The target is an Imm1 family immunity protein from Micromonosporaceae. Its site combines a helix with neighboring strands and loops, and the binder is a helical miniprotein of 69 residues.

Target sequence: MTTYELLNYIARPDRLTDPQQALDVFDFVAREIMWHGLSGQSVMIGPEGGAKDLRVDIDVDAGRAALTWLADETIAVELAPGDPLQVVWNGDAPLQTIPASMARVGVLTARQVVADYVATGERPRLVEWVTAPAEAAALPRGMFYRGGA

Starting binder: MSEIEEILRRARKALGEDFYEKIREALENVRKYVAWADENLPDEEEREAARERAQERIDEYREFVAARE

Here is the predicted structure of the unmutated complex.
């Protein structure tokens, strides 16, 4: 049995024990504000203690998220590009700009993708996935790691 | 008992220790945001907007807990 976890911008884990609990965690995390008032943030989701499968860059005030499936470098799409997002991805680093070409889903879709991923362990089929745009290569490949392991 | 202490007491009872810790840290960020605004925003209108945003988020956390009791 695979237990999933969500790692926030300081790599603090939250266990995701089932799809409903994952929705509760996601709903809470997505609406956190950072210490300077921004709500944009990056989280990683995957097997507890293992490689992460799903990167979520989300800003609920913008109504947008970028979803990246890390194993095959694809992104979820449902919306045309809008504005880029500014996200906290690391406790010590400057905000990261997420290109408009990557922030292609709404918040409700991001929520549904997280729950489906936790339920199945597979890349969710409820959205279309396309090869990540070239701009994705400039983003940090993983969360900033602050401690051992 | 302060508003924050009340939210945390209810969260621990309704949602357990792991979610209590998460809510406690989120409320700490709200407090830090207000402190940051008081030190860094020169206009009273901007400082008041920050306090209103902080209170809106506290209200959302209260409602989040209440919906799961």
């Amino acid at each position: 049995m695979t237990t999933y976890e969500l790692l926030n911008y300081i790599a603090r884990p939250d266990r995701l024990t089932d799809p409903q609990q994952a929705l509760d965690v996601f709903d809470f995390v997505a609406r956190e504000i950072m210490w300077h008032g921004l709500s944009g943030q990056s989280v990683m989701i995957g097997p507890e203690g293992g490689a992460k499968d799903l990167r979520v860059d989300i800003d609920v005030d913008a109504g947008r998220a970028a979803l990246t499936w890390l194993a095959d470098e694809t992104i979820a799409v449902e919306l045309a590009p809008g504005d880029p997002l500014q996200v906290v991805w690391n406790g010590d680093a400057p905000l990261q700009t997420i290109p408009a070409s990557m922030a292609r889903v709404g918040v409700l879709t991001a929520r549904q993708v997280v729950a489906d991923y936790v339920a199945t362990g597979e890349r969710p089929r409820l959205v279309e996935w396309v090869t990540a745009p070239a701009e994705a290569a400039a983003l940090p490949r993983g969360m900033f790691y602050r401690g051992g392991a | 008992m302060s508003e924050i202490e009340e939210i945390l007491r209810r969260a621990r009872k309704a949602l357990g220790e792991d979610f209590y810790e998460k809510i406690r840290e989120a409320l700490e960020n709200v407090r830090k945001y207000v402190a940051w605004a008081d030190e860094n925003l020169p206009d009273e209108e901007e400082r008041e907007a920050a306090r209103e945003r902080a209170q809106e988020r506290i209200d959302e956390y209260r409602e989040f807990v209440a919906a799961r009791e």

The binder's second and third helices face the site, where the target's nonpolar F28 and I33 lie among charged residues such as R12, D14, R31 and D61. Each step makes a change to the reference, the best design so far. All structures and binding outcomes here are computational predictions, not observations.

## Step 1: Lysine at 53

What does R53→K do in the binder's third helix?

Prediction: The ranking is about level, so R53 stays. Lysine, also long and positive, keeps the salt bridge to target D61, the hydrogen bond to target G37's backbone and the contact with target I33.

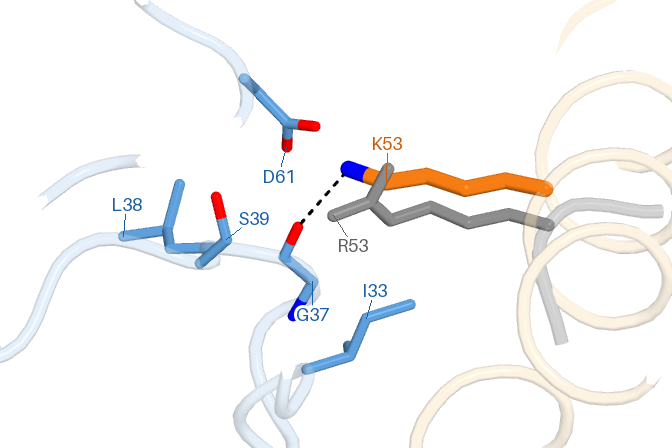
R53→K, with the old side chain gray, the new one orange, and target residues including I33, G37 and D61 blue. In every panel, a dashed line is a polar contact in that particular model; the text follows the consensus of the predictions, so the two can differ.

## Step 2: Lysine at 25

How does a charge reversal, E25→K, fare in the second helix?

Prediction: It ranks lower. Glutamate forms a salt bridge with target R12, while the variant cannot be placed reliably. Lysine probably turns that attraction into repulsion.

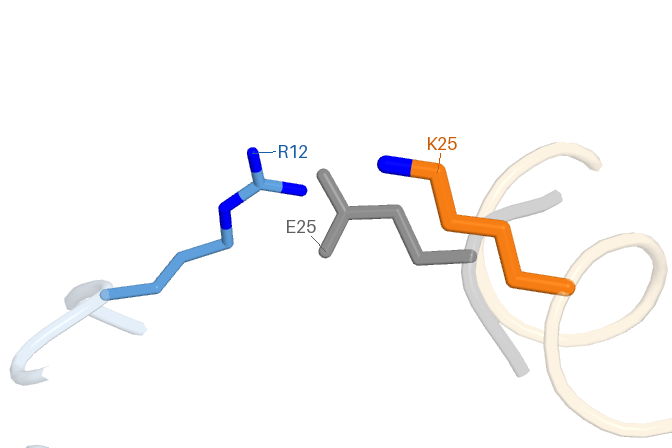
E25→K beside target R12.

## Step 3: Arginine at 22

What about K22→R, one turn earlier?

Prediction: Expected affinity is about the same, and K22 stays. Arginine preserves the salt bridge to target D14 and the contacts with target F28 and V29. It also reaches target N8, with no evident benefit.

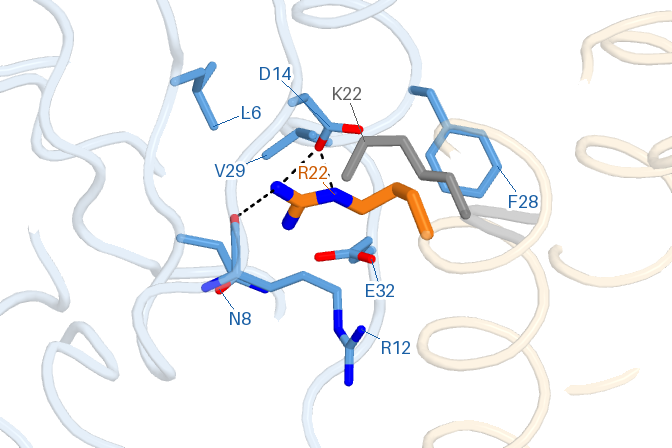
K22→R among target N8, D14, F28 and V29.

## Step 4: Tyrosine at 22

Does an aromatic ring, K22→Y, suit this position?

Prediction: The change is expected to reduce affinity. No dependable binding arrangement emerges, plausibly because neutral tyrosine cannot replace lysine's salt bridge to target D14.

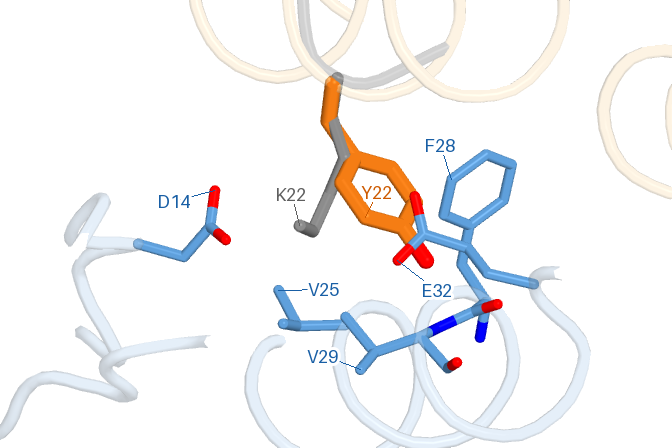
K22→Y laid onto the earlier design's pose, near target D14, F28 and V29.

## Step 5: Leucine at 64

What follows from F64→L, late in the third helix?

Prediction: It ranks far higher and becomes the reference. Phenylalanine touches target D24 and F28, while leucine touches only F28. Elsewhere, binder R53 gains a hydrogen bond to target S39 and binder E25 meets target Y9, though binder F19 and R57 lose some packing. The smaller side chain may let the helices settle more comfortably.

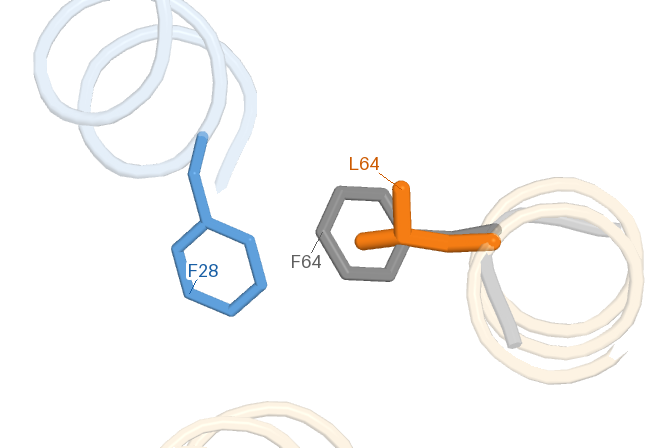
F64→L beside target F28, with the old binder laid onto the new pose.

## Step 6: Revisiting 53

With L64 in place, what does R53→K do?

Prediction: The ranking hardly moves, and R53 remains. Lysine loses the hydrogen bond to target S39 but holds target G37 and D61, suggesting that those partners matter more.

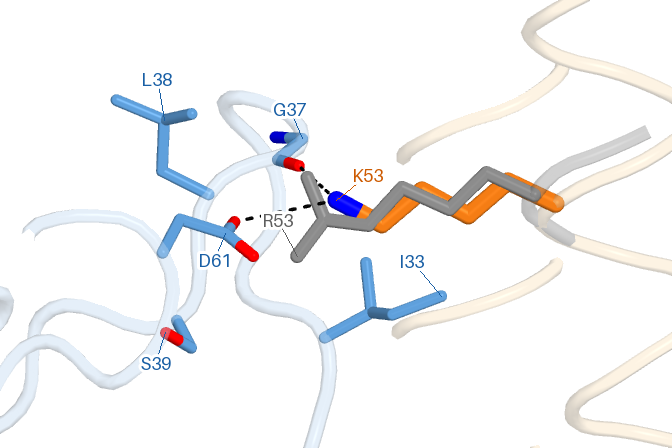
R53→K near target G37, S39 and D61.

## Step 7: Phenylalanine at 61

What happens when Y61→F removes a hydroxyl from the third helix?

Prediction: The design ranks far lower. Tyrosine rests against target F28, and the variant has no reliable placement. Since phenylalanine keeps the ring, that contact does not explain the drop.

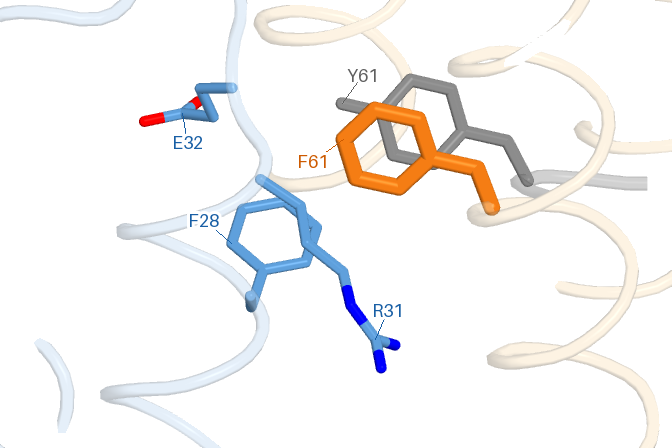
Y61→F beside target F28, R31 and E32.

## Step 8: Revisiting 22

How does K22→R fare in the current reference?

Prediction: It is expected to reduce affinity sharply. Both residues pair with target D14 and touch target F28, but lysine's packing against target R12 gives way to a close approach of positive charges. Binder E25 also loses target Y9. Repulsion in this particular geometry may explain why a previously neutral change now hurts.

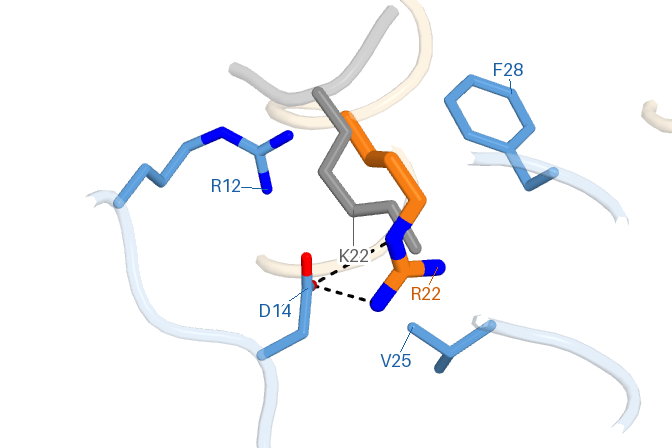
K22→R near target R12, D14 and F28.

## Step 9: Lysine at 29

What does N29→K, adding a charge to the second helix, bring?

Prediction: It ranks about the same, so N29 stays. Lysine keeps the hydrogen bond to target Y9 and adds a salt bridge to target E32. The binder shifts, its F19 gaining contacts as its K22 and E25 lose some, so the effects may cancel.

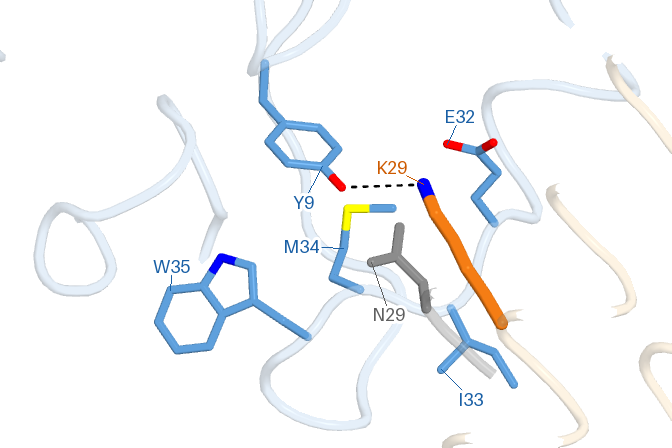
N29→K near target Y9, E32 and I33.

## Step 10: Leucine at 26

How does a larger side chain, A26→L, affect the second helix?

Prediction: It is expected to enhance affinity greatly, and joins L64 in the reference. Like alanine, leucine touches target F28 and E32, probably filling the space more fully. Binder L15 now reaches target F28 and binder F19 meets target D24 and V25, while binder K22 gives up some packing.

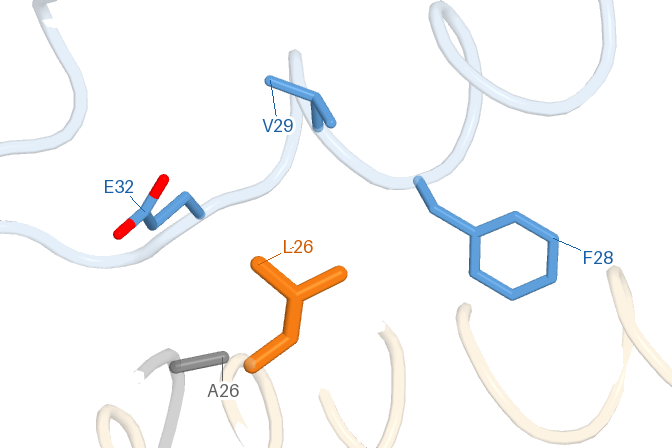
A26→L beside target F28, V29 and E32.

## Step 11: Lysine at 33

What comes of Y33→K, farther along that helix?

Prediction: The ranking is essentially unchanged, and Y33 stays. Tyrosine lies against target loop residues I33, H36 and G37, while lysine keeps only I33. New hydrogen bonds from binder N29 and R57 to that loop may compensate.

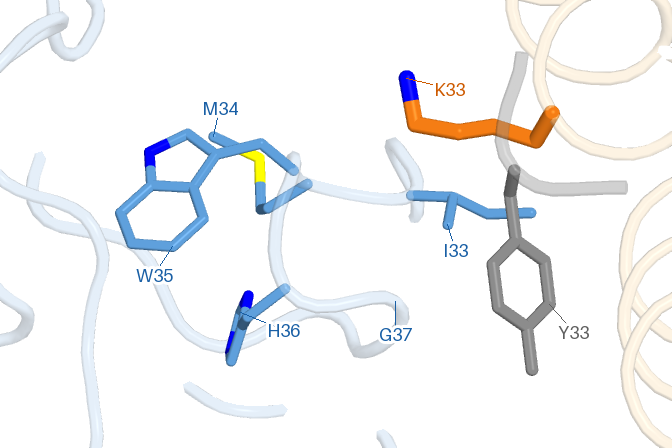
Y33→K near target I33, H36 and G37.

## Step 12: Phenylalanine at 64

With L26 present, what does the reversal L64→F do?

Prediction: It ranks far lower. Leucine now sits against target D27 and F28, and the variant finds no convincing fit. The rigid ring may be too bulky here.

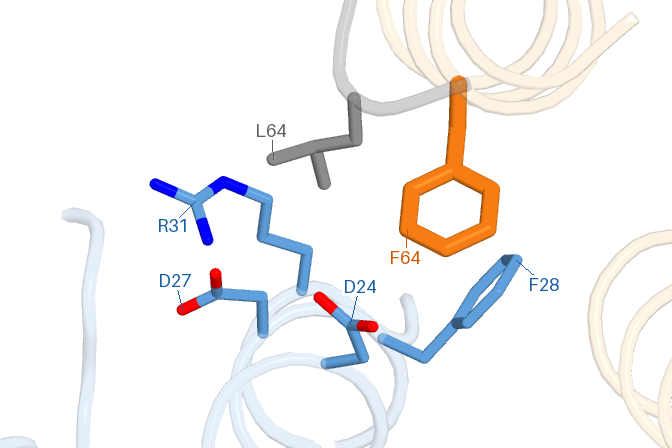
L64→F beside target D24, D27, F28 and R31.

## Step 13: Serine at 53

How does a short polar side chain, R53→S, compare?

Prediction: Expected affinity falls steeply, and the binder's placement becomes uncertain. Serine is uncharged and probably too short to replace arginine's links to target D61 and G37, both of which lysine preserves.

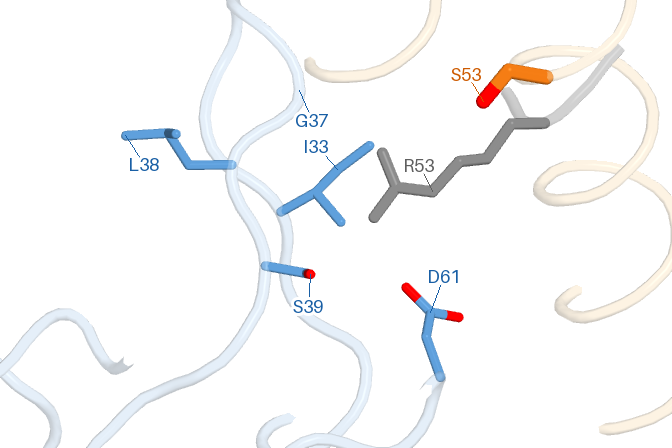
R53→S near target G37, S39 and D61.

## Step 14: Revisiting 61

What does Y61→F do alongside both L26 and L64?

Prediction: This time it ranks higher and becomes the reference. Phenylalanine keeps tyrosine's contacts with target F28 and R31 but loses its hydrogen bond to the R31 backbone. The contacts alone do not explain the gain. Perhaps binder L26, absent in step 7, creates surroundings that favor a fully nonpolar ring.

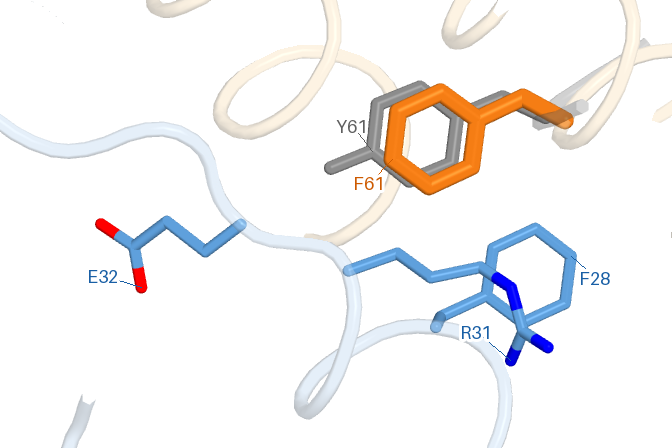
Y61→F near target F28, R31 and E32.

## Step 15: Revisiting 64

With F61 a turn away, how does L64→F fare?

Prediction: Again it ranks far lower. Leucine's fit against target D27 and F28 gives way to an uncertain arrangement, consistent with crowding by the ring.

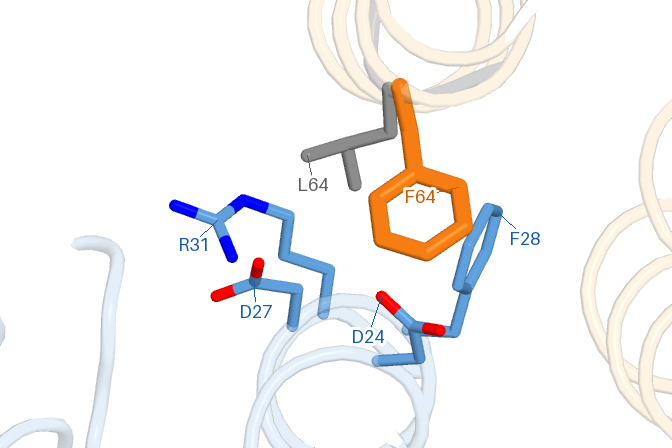
L64→F laid onto the earlier design's pose, near target D27 and F28.

## Step 16: Glutamine at 60

What if E60→Q removes a charge from the third helix?

Prediction: Expected affinity holds roughly steady, and E60 stays. The salt bridge to target R31 dwindles to a glancing contact, suggesting that this pair contributes little.

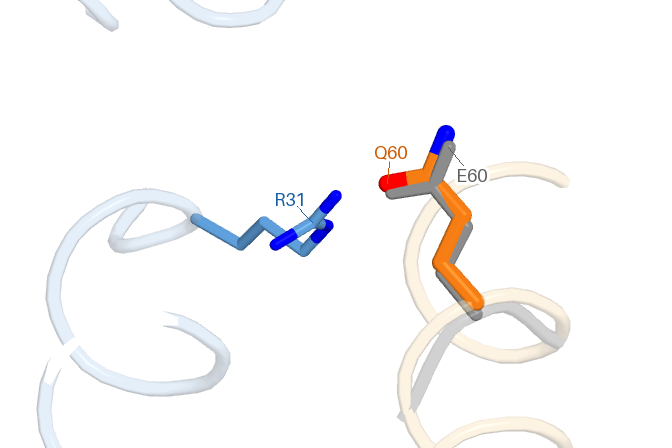
E60→Q beside target R31.

## Step 17: Histidine at 33

How does a smaller ring, Y33→H, suit the target's loop?

Prediction: It ranks lower. Histidine keeps target I33 and G37 but loses target H36. It adds a hydrogen bond to the G37 backbone, and binder R53 gains one to target S39. Lysine loses H36 without penalty, so the cause of this drop is unclear.

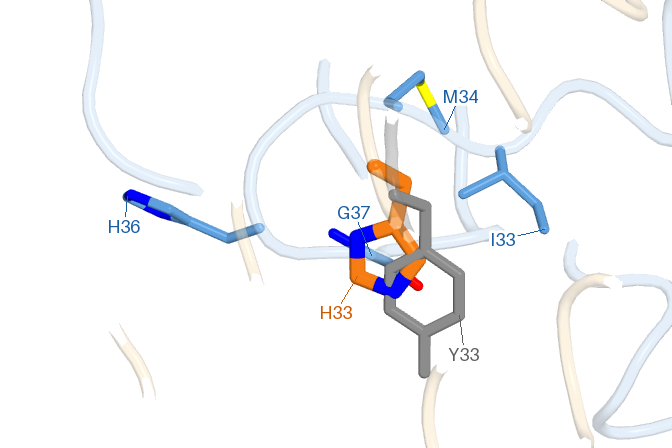
Y33→H near target I33, H36 and G37.

## What this target wants

The best design carries A26→L, Y61→F and F64→L. It ranks far higher than the start, and its interface is predicted with confidence.

Final binder: MSEIEEILRRARKALGEDFYEKIRELLENVRKYVAWADENLPDEEEREAARERAQERIDEFRELVAARE

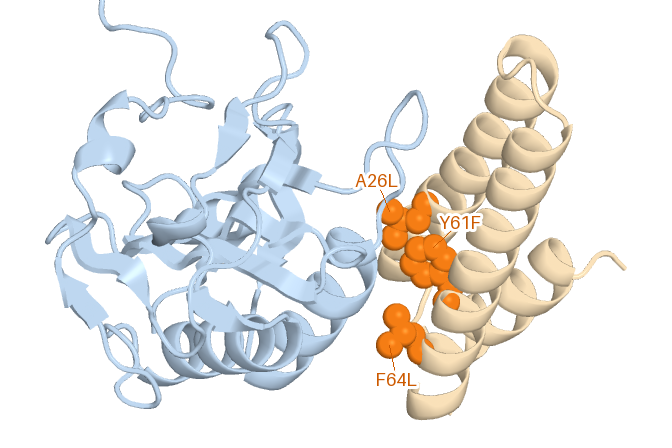
The final complex, with the target pale blue, the binder pale orange and the side chains that differ from the start as orange spheres.

The predictions favor a nonpolar cluster around target F28, built from binder L15, F19, I23, L26, F61, L64 and V65. Leucine is strongly preferred over alanine at 26 and over phenylalanine at 64. Phenylalanine at 61 is favored only in the design that already has L26.

Around that cluster, they favor complementary charges on the binder: glutamate at 25 for target R12, lysine at 22 for target D14, and arginine or lysine at 53 for target D61 and the G37 backbone. Binder position 60 tolerates glutamine, and 29 and 33 tolerate lysine.

The predictions argue against reversing the binder's charge at 25, or placing serine at 53, histidine at 33 or tyrosine at 22. Arginine at 22 is tolerated in the starting design but strongly disfavored once L64 is added, so even a conservative change needs rechecking as the interface evolves.